# Reading a Binder Interface, One Edit at a Time

The target is a copper ion binding protein from Actinomycetes. The binder is a 69-residue minibinder.

Target sequence: MRGVRNRLPGRIVEPPSAASSTAPPSGTSQSLTITIKDFGYQGPVSVSPGAKITVKNEDTQAHTVTSDDGKAFDAAVDGAGGTVQFTAPTTPGSYPYHCAYHSNMHGTLVVK

Starting binder: SEAEARLRKALKEGAPYEEVKDKYADYKKEIKDMADRGEIPSPEQQKLYTHANKNLQSLKENGKPLPPQ

This is the structural model for those sequences.
């Protein structure tokens, strides 16, 4: 039901667990960038403790990368090509996050 | 709202890191409550959120607040 049809913007409506082929950098890539586009997060699933992560916002709307626990990270980024950096948590674990303005935007940052 | 007004005042006055952090925390809770009700913060509310977020980062890194918007 979610991602109904192809109405959701983004590169592809679906989360592209399509693994991989031409998929954006993930995991081990040297680019630690979360890209926000079409009200969705794209970027590394997994980072090292304390890694510096760049958030690049390609939407015209402002967004945030805010941990669901409200403590681990909170990075606000202007729309229209804004960028910001934040530091990943140093404690390994899974950190779900969302946009503070658009509660249906979700991602997960894994620190290992 | 009261949280919004307090945060705007702290930012306008160039308050120290801990004060801005405390007011920002109260404001974030208000924004979260809006989002939990299915409401999207106005552009002005988003600008305040972003400005406070950047101000705190600048205070931590440089010891200087950003100018008010």

The starting binder covers a patch of target strand and loop. Acidic D74 and small A76 lie on strands, while aromatic Y101 and acidic D78 lie on loops. Most of the binder's contacts come from its third helix. Binder Y49 touches target T64, D74, A76, A100 and Y101, and hydrogen-bonds to D74. Beside it, binder N53 hydrogen-bonds to the backbone of target D74 and A76, binder T50 hydrogen-bonds to Y101, and binder K54 forms a salt bridge with D78. From helix 2, binder Y24 and K28 both reach D74.

Everything here, structures and outcomes alike, is computed; nothing has been measured. Each candidate is compared with the incumbent, the best design so far. Edits are written as old residue, position, new residue, and always refer to the binder.

## Candidate 1: P41W and Y49W

What happens when loop proline 41 and helix 3 tyrosine 49 both become tryptophan, a larger aromatic?

Result: The predicted effect is strongly negative, and the starting design remains the incumbent. P41 rested against target Y101, and Y49 combined broad contact with a hydrogen bond to D74. The model offers no reliable placement for either tryptophan. Their bulk may be hard to fit, though the pair cannot be separated.

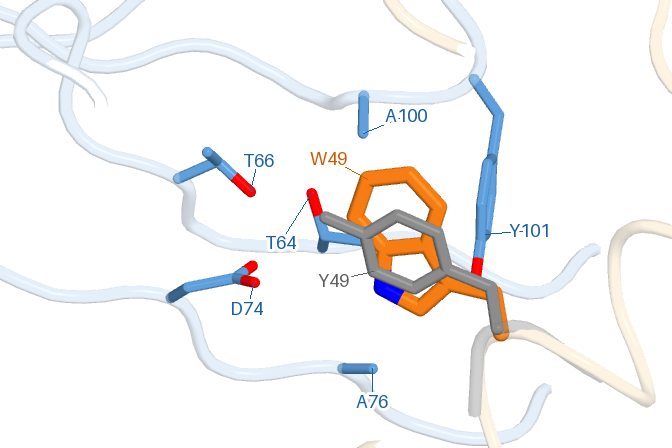
Binder Y49W laid onto the earlier design's pose, with the old side chain gray, the new one orange, and target residues including D74, A76 and Y101 blue. Throughout, dashed lines are the polar contacts of just the one model drawn; only those that persist from model to model count as bonds in the text.

## Candidate 2: Q46E, Y49F and K54L

Three helix 3 edits: glutamine 46 gains a negative charge, tyrosine 49 loses its hydroxyl, and lysine 54 becomes nonpolar leucine. Can the interface absorb them?

Result: The predicted effect is strongly negative; the incumbent stays. Q46 had touched target Y101 and hydrogen-bonded to it through its own backbone, Y49 had bonded to D74, and K54 had paired with D78. None of the new side chains is placed reliably. Lost polar partners for D74 and D78 are a plausible cause, but no single edit can be blamed.

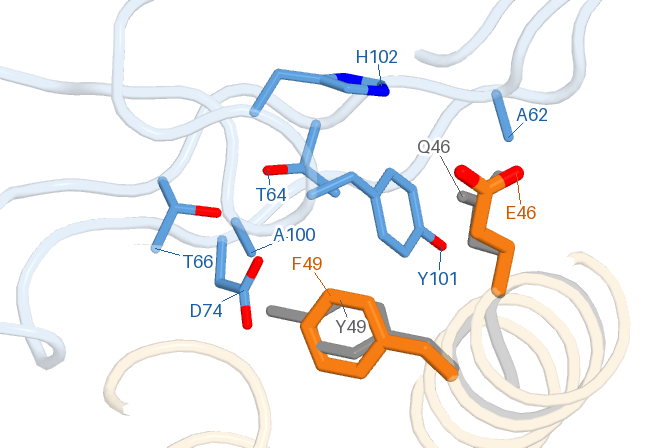
Binder Y49F and Q46E near target A62, D74 and Y101.

## Candidate 3: Y49H and N53H

Two histidines now enter helix 3, replacing tyrosine 49 and asparagine 53. Is a smaller ring at 49 and a larger side chain at 53 a good trade?

Result: The predicted effect is positive, and both edits carry forward. H49 keeps the hydrogen bond to target D74, adds one to Y101, and gives up contact with T64 and A100. H53 still bonds to the backbone of D74, swaps A76 for the backbone of Q85, and now touches A75, V84 and F86. The wider reach at 53 may help, although K28 loses its salt bridge with D74 and the edits were not tested apart.

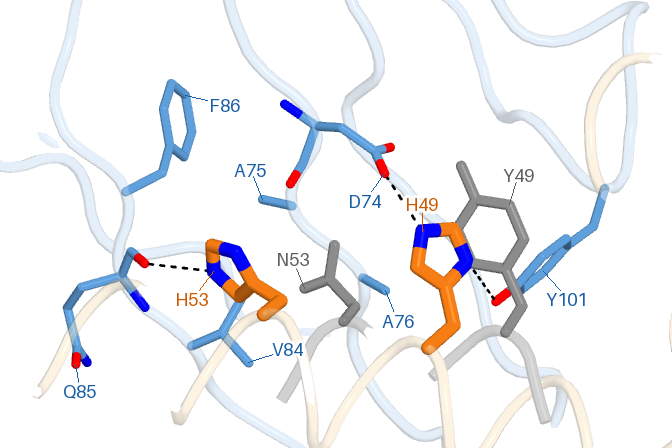
Binder Y49H and N53H near target D74, Q85 and Y101.

## Candidate 4: P43D and Q46M

At helix 3, proline 43 becomes charged aspartate and glutamine 46 becomes nonpolar methionine. How much does this end of the helix matter?

Result: The predicted effect is strongly negative, so the incumbent is unchanged. P43 had no steady target contact, whereas Q46 lay against target A62 and Y101. Neither replacement is confidently positioned. Losing glutamine's polar group may hurt, but the contacts do not show which edit is responsible.

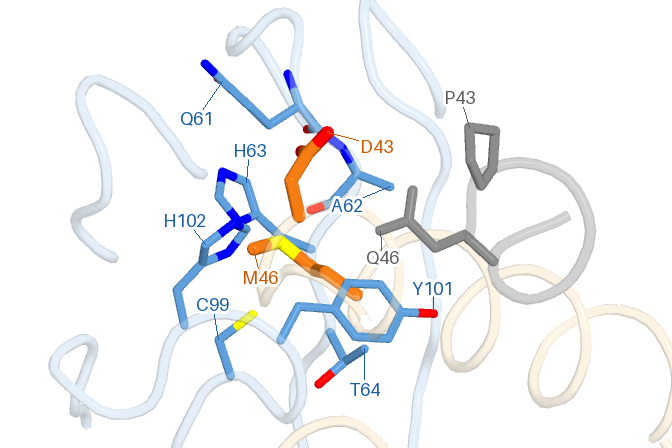
Binder Q46M and P43D laid onto the earlier design's pose, near target A62 and Y101.

## Candidate 5: H49R and H51W

Histidine 49 becomes arginine, longer and positively charged, while histidine 51 becomes tryptophan. Both sit on helix 3. Does the charge pay?

Result: The predicted effect is roughly neutral, and the incumbent is kept. H49 had hydrogen-bonded to target D74 and Y101; R49 forms a salt bridge with D74 and touches T64, A76 and Y101. Position 51 has no steady contact before or after. Binder K28 regains its salt bridge with D74 as Y24 loses a hydrogen bond there, so gains and losses may simply balance.

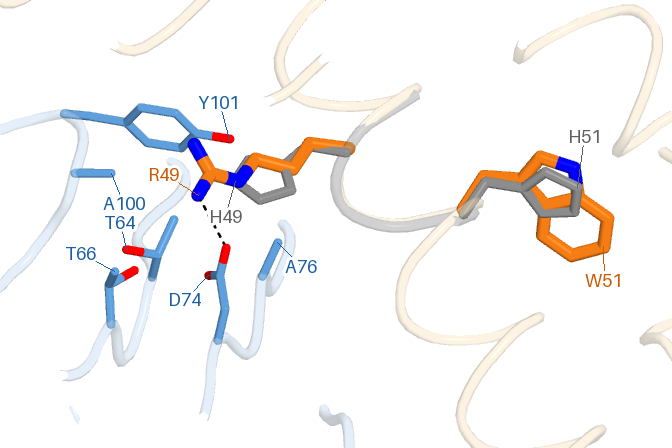
Binder H49R and H51W near target T64, D74 and Y101.

## Candidate 6: A15G, Q46K and H49Y

Loop alanine 15 becomes glycine, and on helix 3 glutamine 46 becomes lysine while histidine 49 returns to tyrosine. Will the original residue at 49 still serve?

Result: The predicted effect is strongly negative; the incumbent holds. A15 had no steady target contact, Q46 touched target A62 and Y101, and H49 bonded to D74 and Y101. The model settles on no dependable pose. Tyrosine served at 49 in the starting design, so it is not unsuitable in every setting, and the cause stays open.

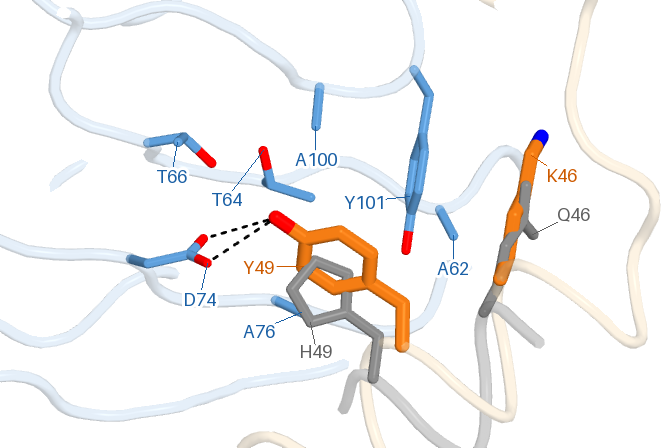
Binder H49Y and Q46K near target A62, D74 and Y101.

## Candidate 7: Y24N and Q57F

On helix 2, tyrosine 24 shrinks to asparagine; on helix 3, polar glutamine 57 becomes aromatic phenylalanine. What does the exchange do?

Result: The predicted effect is positive, and both edits join the incumbent. Y24 had hydrogen-bonded to target D74, and N24 makes no steady contact. Q57 had touched Q85 and bonded to T87; F57 instead lies against K52, Q85 and F86. Binder K28 regains its salt bridge with D74, which may offset the loss of Y24's bonds.

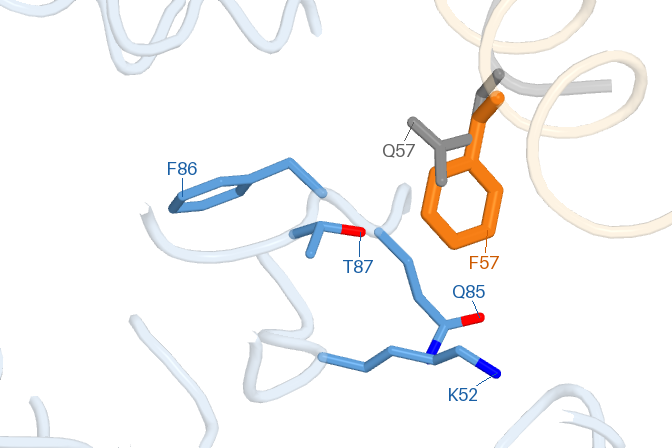
Binder Q57F near target K52, Q85 and F86.

## Candidate 8: I40V, T50M and H53W

Loop isoleucine 40 is trimmed to valine, while on helix 3 threonine 50 becomes methionine and histidine 53 becomes tryptophan. Is more nonpolar bulk on the helix welcome?

Result: The predicted effect is strongly negative, leaving the incumbent in place. I40 only grazed target Y101 and H102. T50 touched A76, V77 and D78 and hydrogen-bonded to D78; H53 bonded to the backbone of D74 and Q85. No new side chain has a credible placement. Methionine cannot replace threonine's hydroxyl, and tryptophan may be too large, but the edits are not separated.

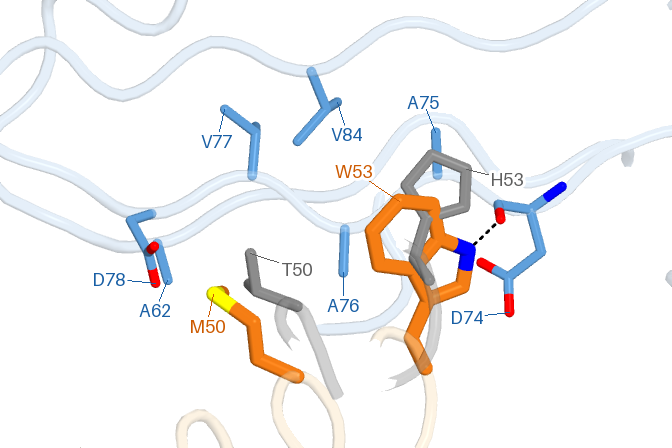
Binder H53W and T50M near target D74, A75 and D78.

## Candidate 9: K28R, I40V and Q46K

Helix 2 lysine 28 becomes arginine, keeping its charge; loop isoleucine 40 becomes valine; helix 3 glutamine 46 becomes lysine. Do these milder swaps fit?

Result: The predicted effect is negative, and the incumbent stays. R28 keeps the salt bridge with target D74 and adds contact with T66 and the backbone of G70. K46 still touches A62 and Y101. However, V40 makes no steady contact, and binder P41 and H49 both let go of Y101. Weaker cover of that aromatic residue may outweigh arginine's extra contacts.

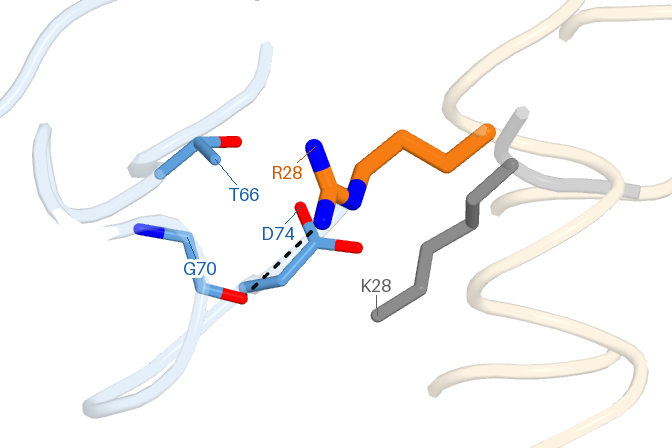
Binder K28R near target T66, G70 and D74.

## Candidate 10: P41W and Q46K

Loop proline 41 becomes tryptophan, alongside lysine at helix 3 position 46. Can a large aromatic work here with a different partner edit?

Result: The predicted effect is strongly negative; the incumbent is unchanged. P41 had rested on target Y101, and Q46 on A62 and Y101. Neither new side chain is located with confidence. Since K46 kept its contacts in candidate 9, tryptophan's bulk is the likelier problem, though not a proven one.

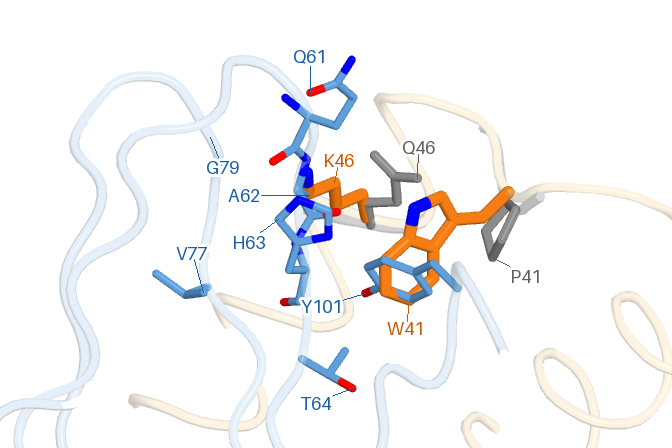
Binder P41W and Q46K laid onto the earlier design's pose, near target A62 and Y101.

## Candidate 11: E30D, H49R and H53Y

Helix 2 glutamate 30 shortens to aspartate, and on helix 3 histidine 49 becomes arginine while histidine 53 becomes tyrosine. What does this combination bring?

Result: The predicted effect is positive, and all three edits carry forward. Position 30 has no steady contact either way. R49 replaces hydrogen bonds with a salt bridge to target D74, still touching A76 and Y101. Y53 lies against D74, A75 and V84 and bonds to the backbone of Q85. Arginine's charge suits acidic D74, but the gain belongs to the set.

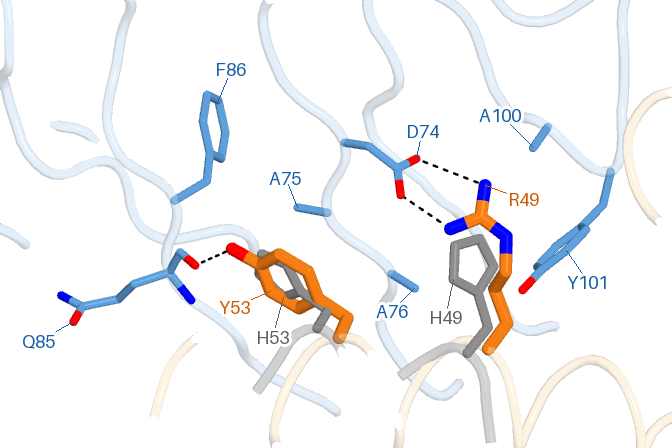
Binder H53Y and H49R near target D74, A75 and Y101.

## Candidate 12: R49K and F57H

On helix 3, arginine 49 becomes lysine, also positively charged, and phenylalanine 57 becomes histidine. Is charge at 49 enough?

Result: The predicted effect is strongly negative, so the incumbent remains. R49 had paired with target D74 and touched A76 and Y101, while F57 had touched Q85. Neither replacement gets a trustworthy position. Positive charge at 49 evidently does not guarantee a good prediction, though F57H may share the blame.

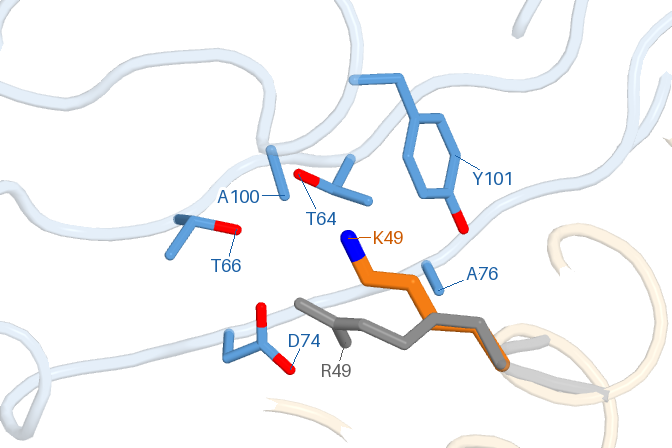
Binder R49K laid onto the earlier design's pose, near target D74, A76 and Y101.

## Candidate 13: I31L and F57T

Helix 2 isoleucine 31 becomes leucine, similar in size, and helix 3 phenylalanine 57 becomes small, polar threonine. How much do these side chains contribute?

Result: The predicted effect is close to zero, and the incumbent is retained. I31 had touched target Y101 and F57 had touched Q85; both contacts disappear. These two may contribute little, since losing both changes so little.

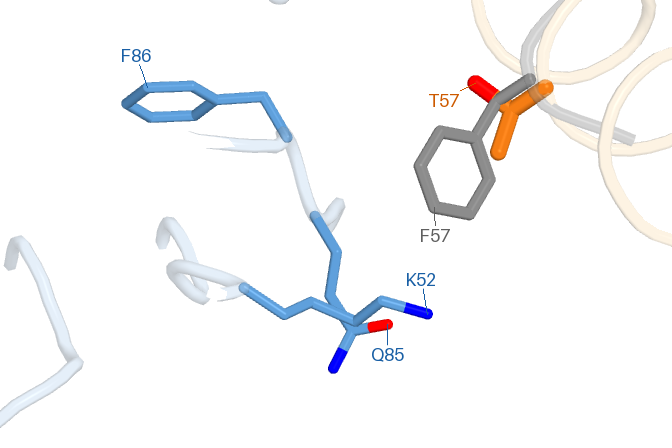
Binder F57T near target K52, Q85 and F86.

## Candidate 14: R49L and K54I

Two positively charged helix 3 residues, arginine 49 and lysine 54, become nonpolar leucine and isoleucine. Does greasy contact substitute for charge?

Result: The predicted effect is strongly negative; the incumbent stands. L49 still touches target A76 and Y101 but loses the salt bridge with D74. I54 keeps K54's contact with V84. Leaving acidic D74 without this partner probably matters, although K54I came along too.

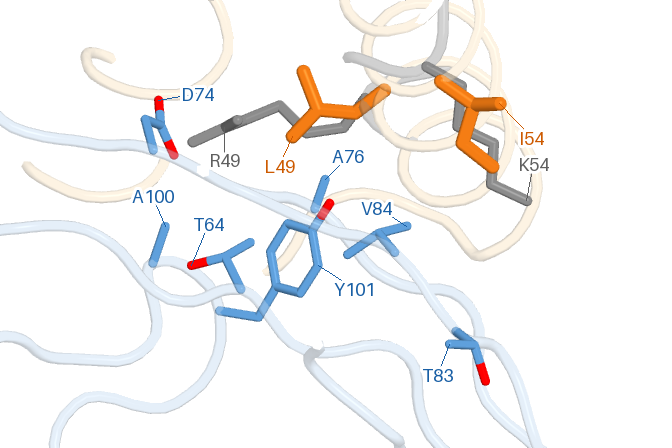
Binder R49L and K54I near target D74, V84 and Y101.

## Candidate 15: Y53R and E61L

Helix 3 tyrosine 53 becomes charged arginine, and glutamate 61 becomes nonpolar leucine. What if charge moves from one position to the other?

Result: The predicted effect is strongly negative, with no change of incumbent. Y53 had touched target D74, A75 and V84 and bonded to the backbone of Q85; E61 had formed a salt bridge with K52. The new side chains have no firm placement. Leucine cannot pair with K52's charge, which may be part of the cause.

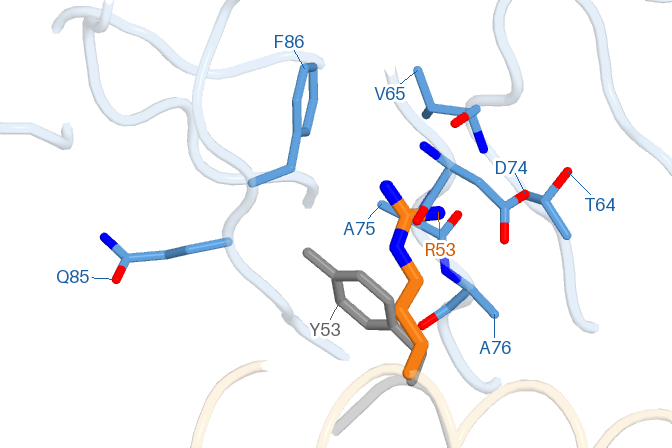
Binder Y53R laid onto the earlier design's pose, near target D74, A75 and Q85.

## Candidate 16: A35T and E61H

Helix 2 alanine 35 becomes slightly larger, polar threonine, and helix 3 glutamate 61 becomes histidine. Can the edge of the interface take this?

Result: The predicted effect is strongly negative, and the incumbent persists. A35 had only brushed target A100, while E61 had paired with K52. Neither replacement is modelled with confidence. Histidine lacks glutamate's negative charge, a plausible loss opposite K52, but A35T is not ruled out.

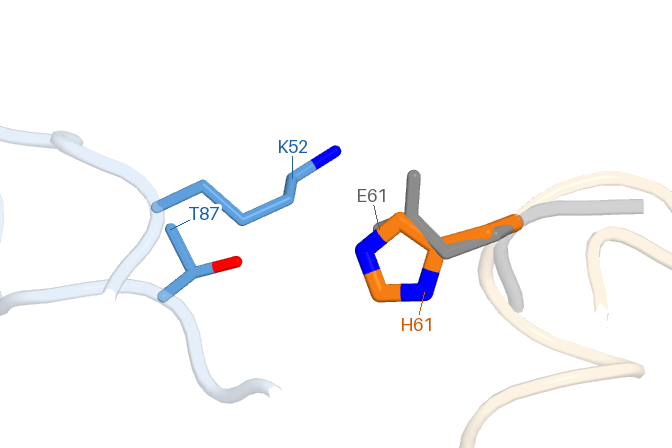
Binder E61H laid onto the earlier design's pose, near target K52 and T87.

## Candidate 17: A35L and P41F

Helix 2 alanine 35 becomes leucine and loop proline 41 becomes phenylalanine. Does more nonpolar surface strengthen this side?

Result: The predicted effect is strongly negative; the incumbent is kept. L35 and F41 both touch target Y101, yet binder I31 loses its contact there. Crowding around Y101 is possible, but the contacts alone do not explain so large a drop.

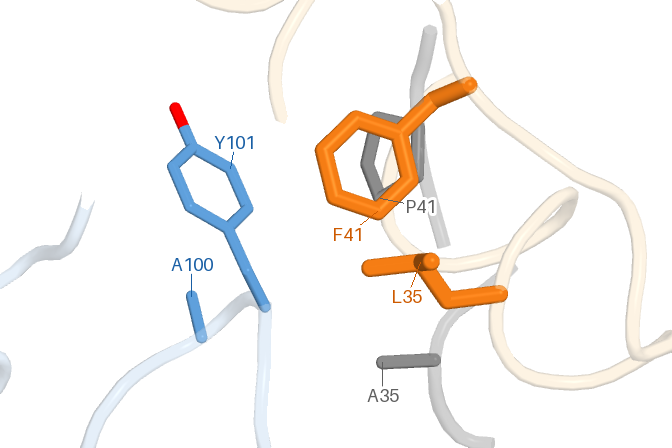
Binder P41F and A35L near target A100 and Y101.

## Candidate 18: I40E and Y53N

Loop isoleucine 40 becomes charged glutamate, and helix 3 tyrosine 53 becomes asparagine, the residue the starting design had there. Is the aromatic ring needed?

Result: The predicted effect is strongly negative, so the incumbent is unchanged. E40 merely skims target H102. N53 hydrogen-bonds to the backbone of D74 and A76 but gives up V84 and the backbone of Q85. Asparagine's smaller nonpolar surface may be the cost, with I40E a possible contributor.

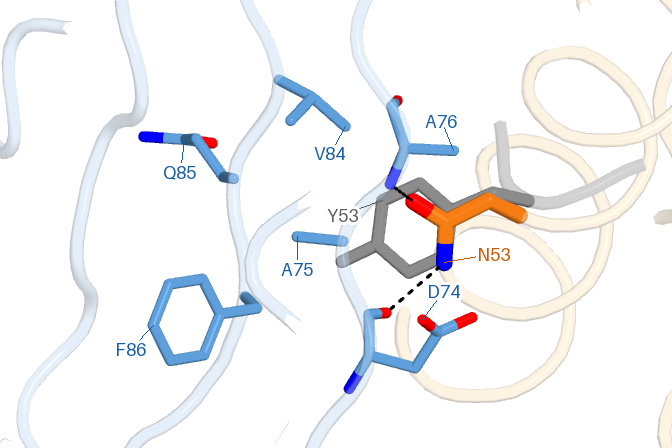
Binder Y53N near target D74, A76 and V84.

## Candidate 19: Q46L and R49Q

On helix 3, glutamine 46 becomes nonpolar leucine and arginine 49 becomes neutral glutamine. Can the polar character shift along the helix?

Result: The predicted effect is strongly negative, and the incumbent stays. Q46 had touched target A62 and Y101; R49 had paired with D74 and touched A76 and Y101. Neither new residue has a convincing pose. Loss of R49's charge opposite D74 is a reasonable suspect, not an isolated one.

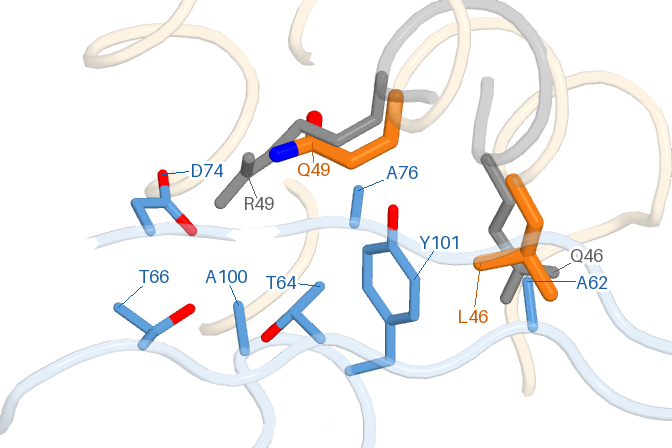
Binder R49Q and Q46L near target A62, D74 and Y101.

## The best design

The overall best is candidate 11, which carries Y24N, E30D, Y49R, N53Y and Q57F relative to the start. Its predicted improvement over the starting design is large, and its interface is modelled with confidence.

Final binder: SEAEARLRKALKEGAPYEEVKDKNADYKKDIKDMADRGEIPSPEQQKLRTHAYKNLFSLKENGKPLPPQ

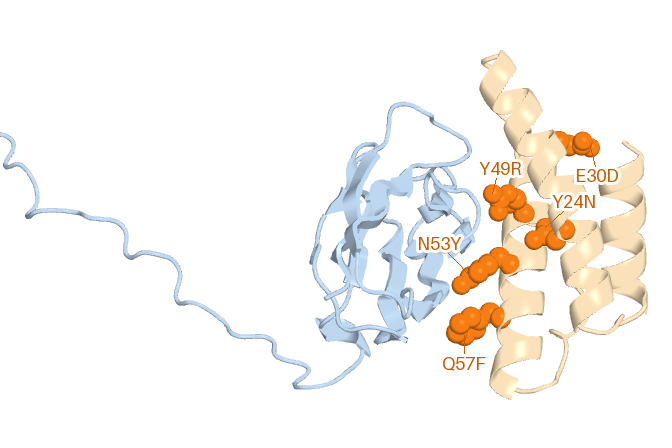
The whole final complex, with the target pale blue, the binder pale orange, and side chains that differ from the start shown as orange spheres.

## What this target wants from a binder

The predictions favor a third helix that answers target D74 with positive charge and lies along the neighboring strands. At binder position 49, arginine is the best choice found. Histidine predicted about equally well in an earlier background, while lysine, leucine and glutamine all appeared in much weaker candidates. Binder K28 adds a second positive charge near D74; arginine there made more contacts, but in a weaker combination.

At position 53, a medium-sized aromatic that reaches target A75, V84 and Q85 is favored. Tyrosine sits in the best design; asparagine, arginine and tryptophan came with losses. At 61, keep a negative charge for target K52, since both neutralizing edits accompanied large drops. At 50, threonine is the safer choice because it bonds to D78, though only one alternative was tried.

Around target Y101, restraint is favored. Keep proline at 41, glutamine at 46 and alanine at 35: every replacement tried at these positions came in a weaker candidate, though always with other edits. Position 57 looks more forgiving, since phenylalanine arrived with a gain but threonine, paired with I31L, cost almost nothing.

What to avoid is oversized aromatics at 41, loss of charge at 49 or 61, and the assumption that more contacts mean a better design. Most edits came in groups, so single-edit tests would be the best way to firm up these lessons.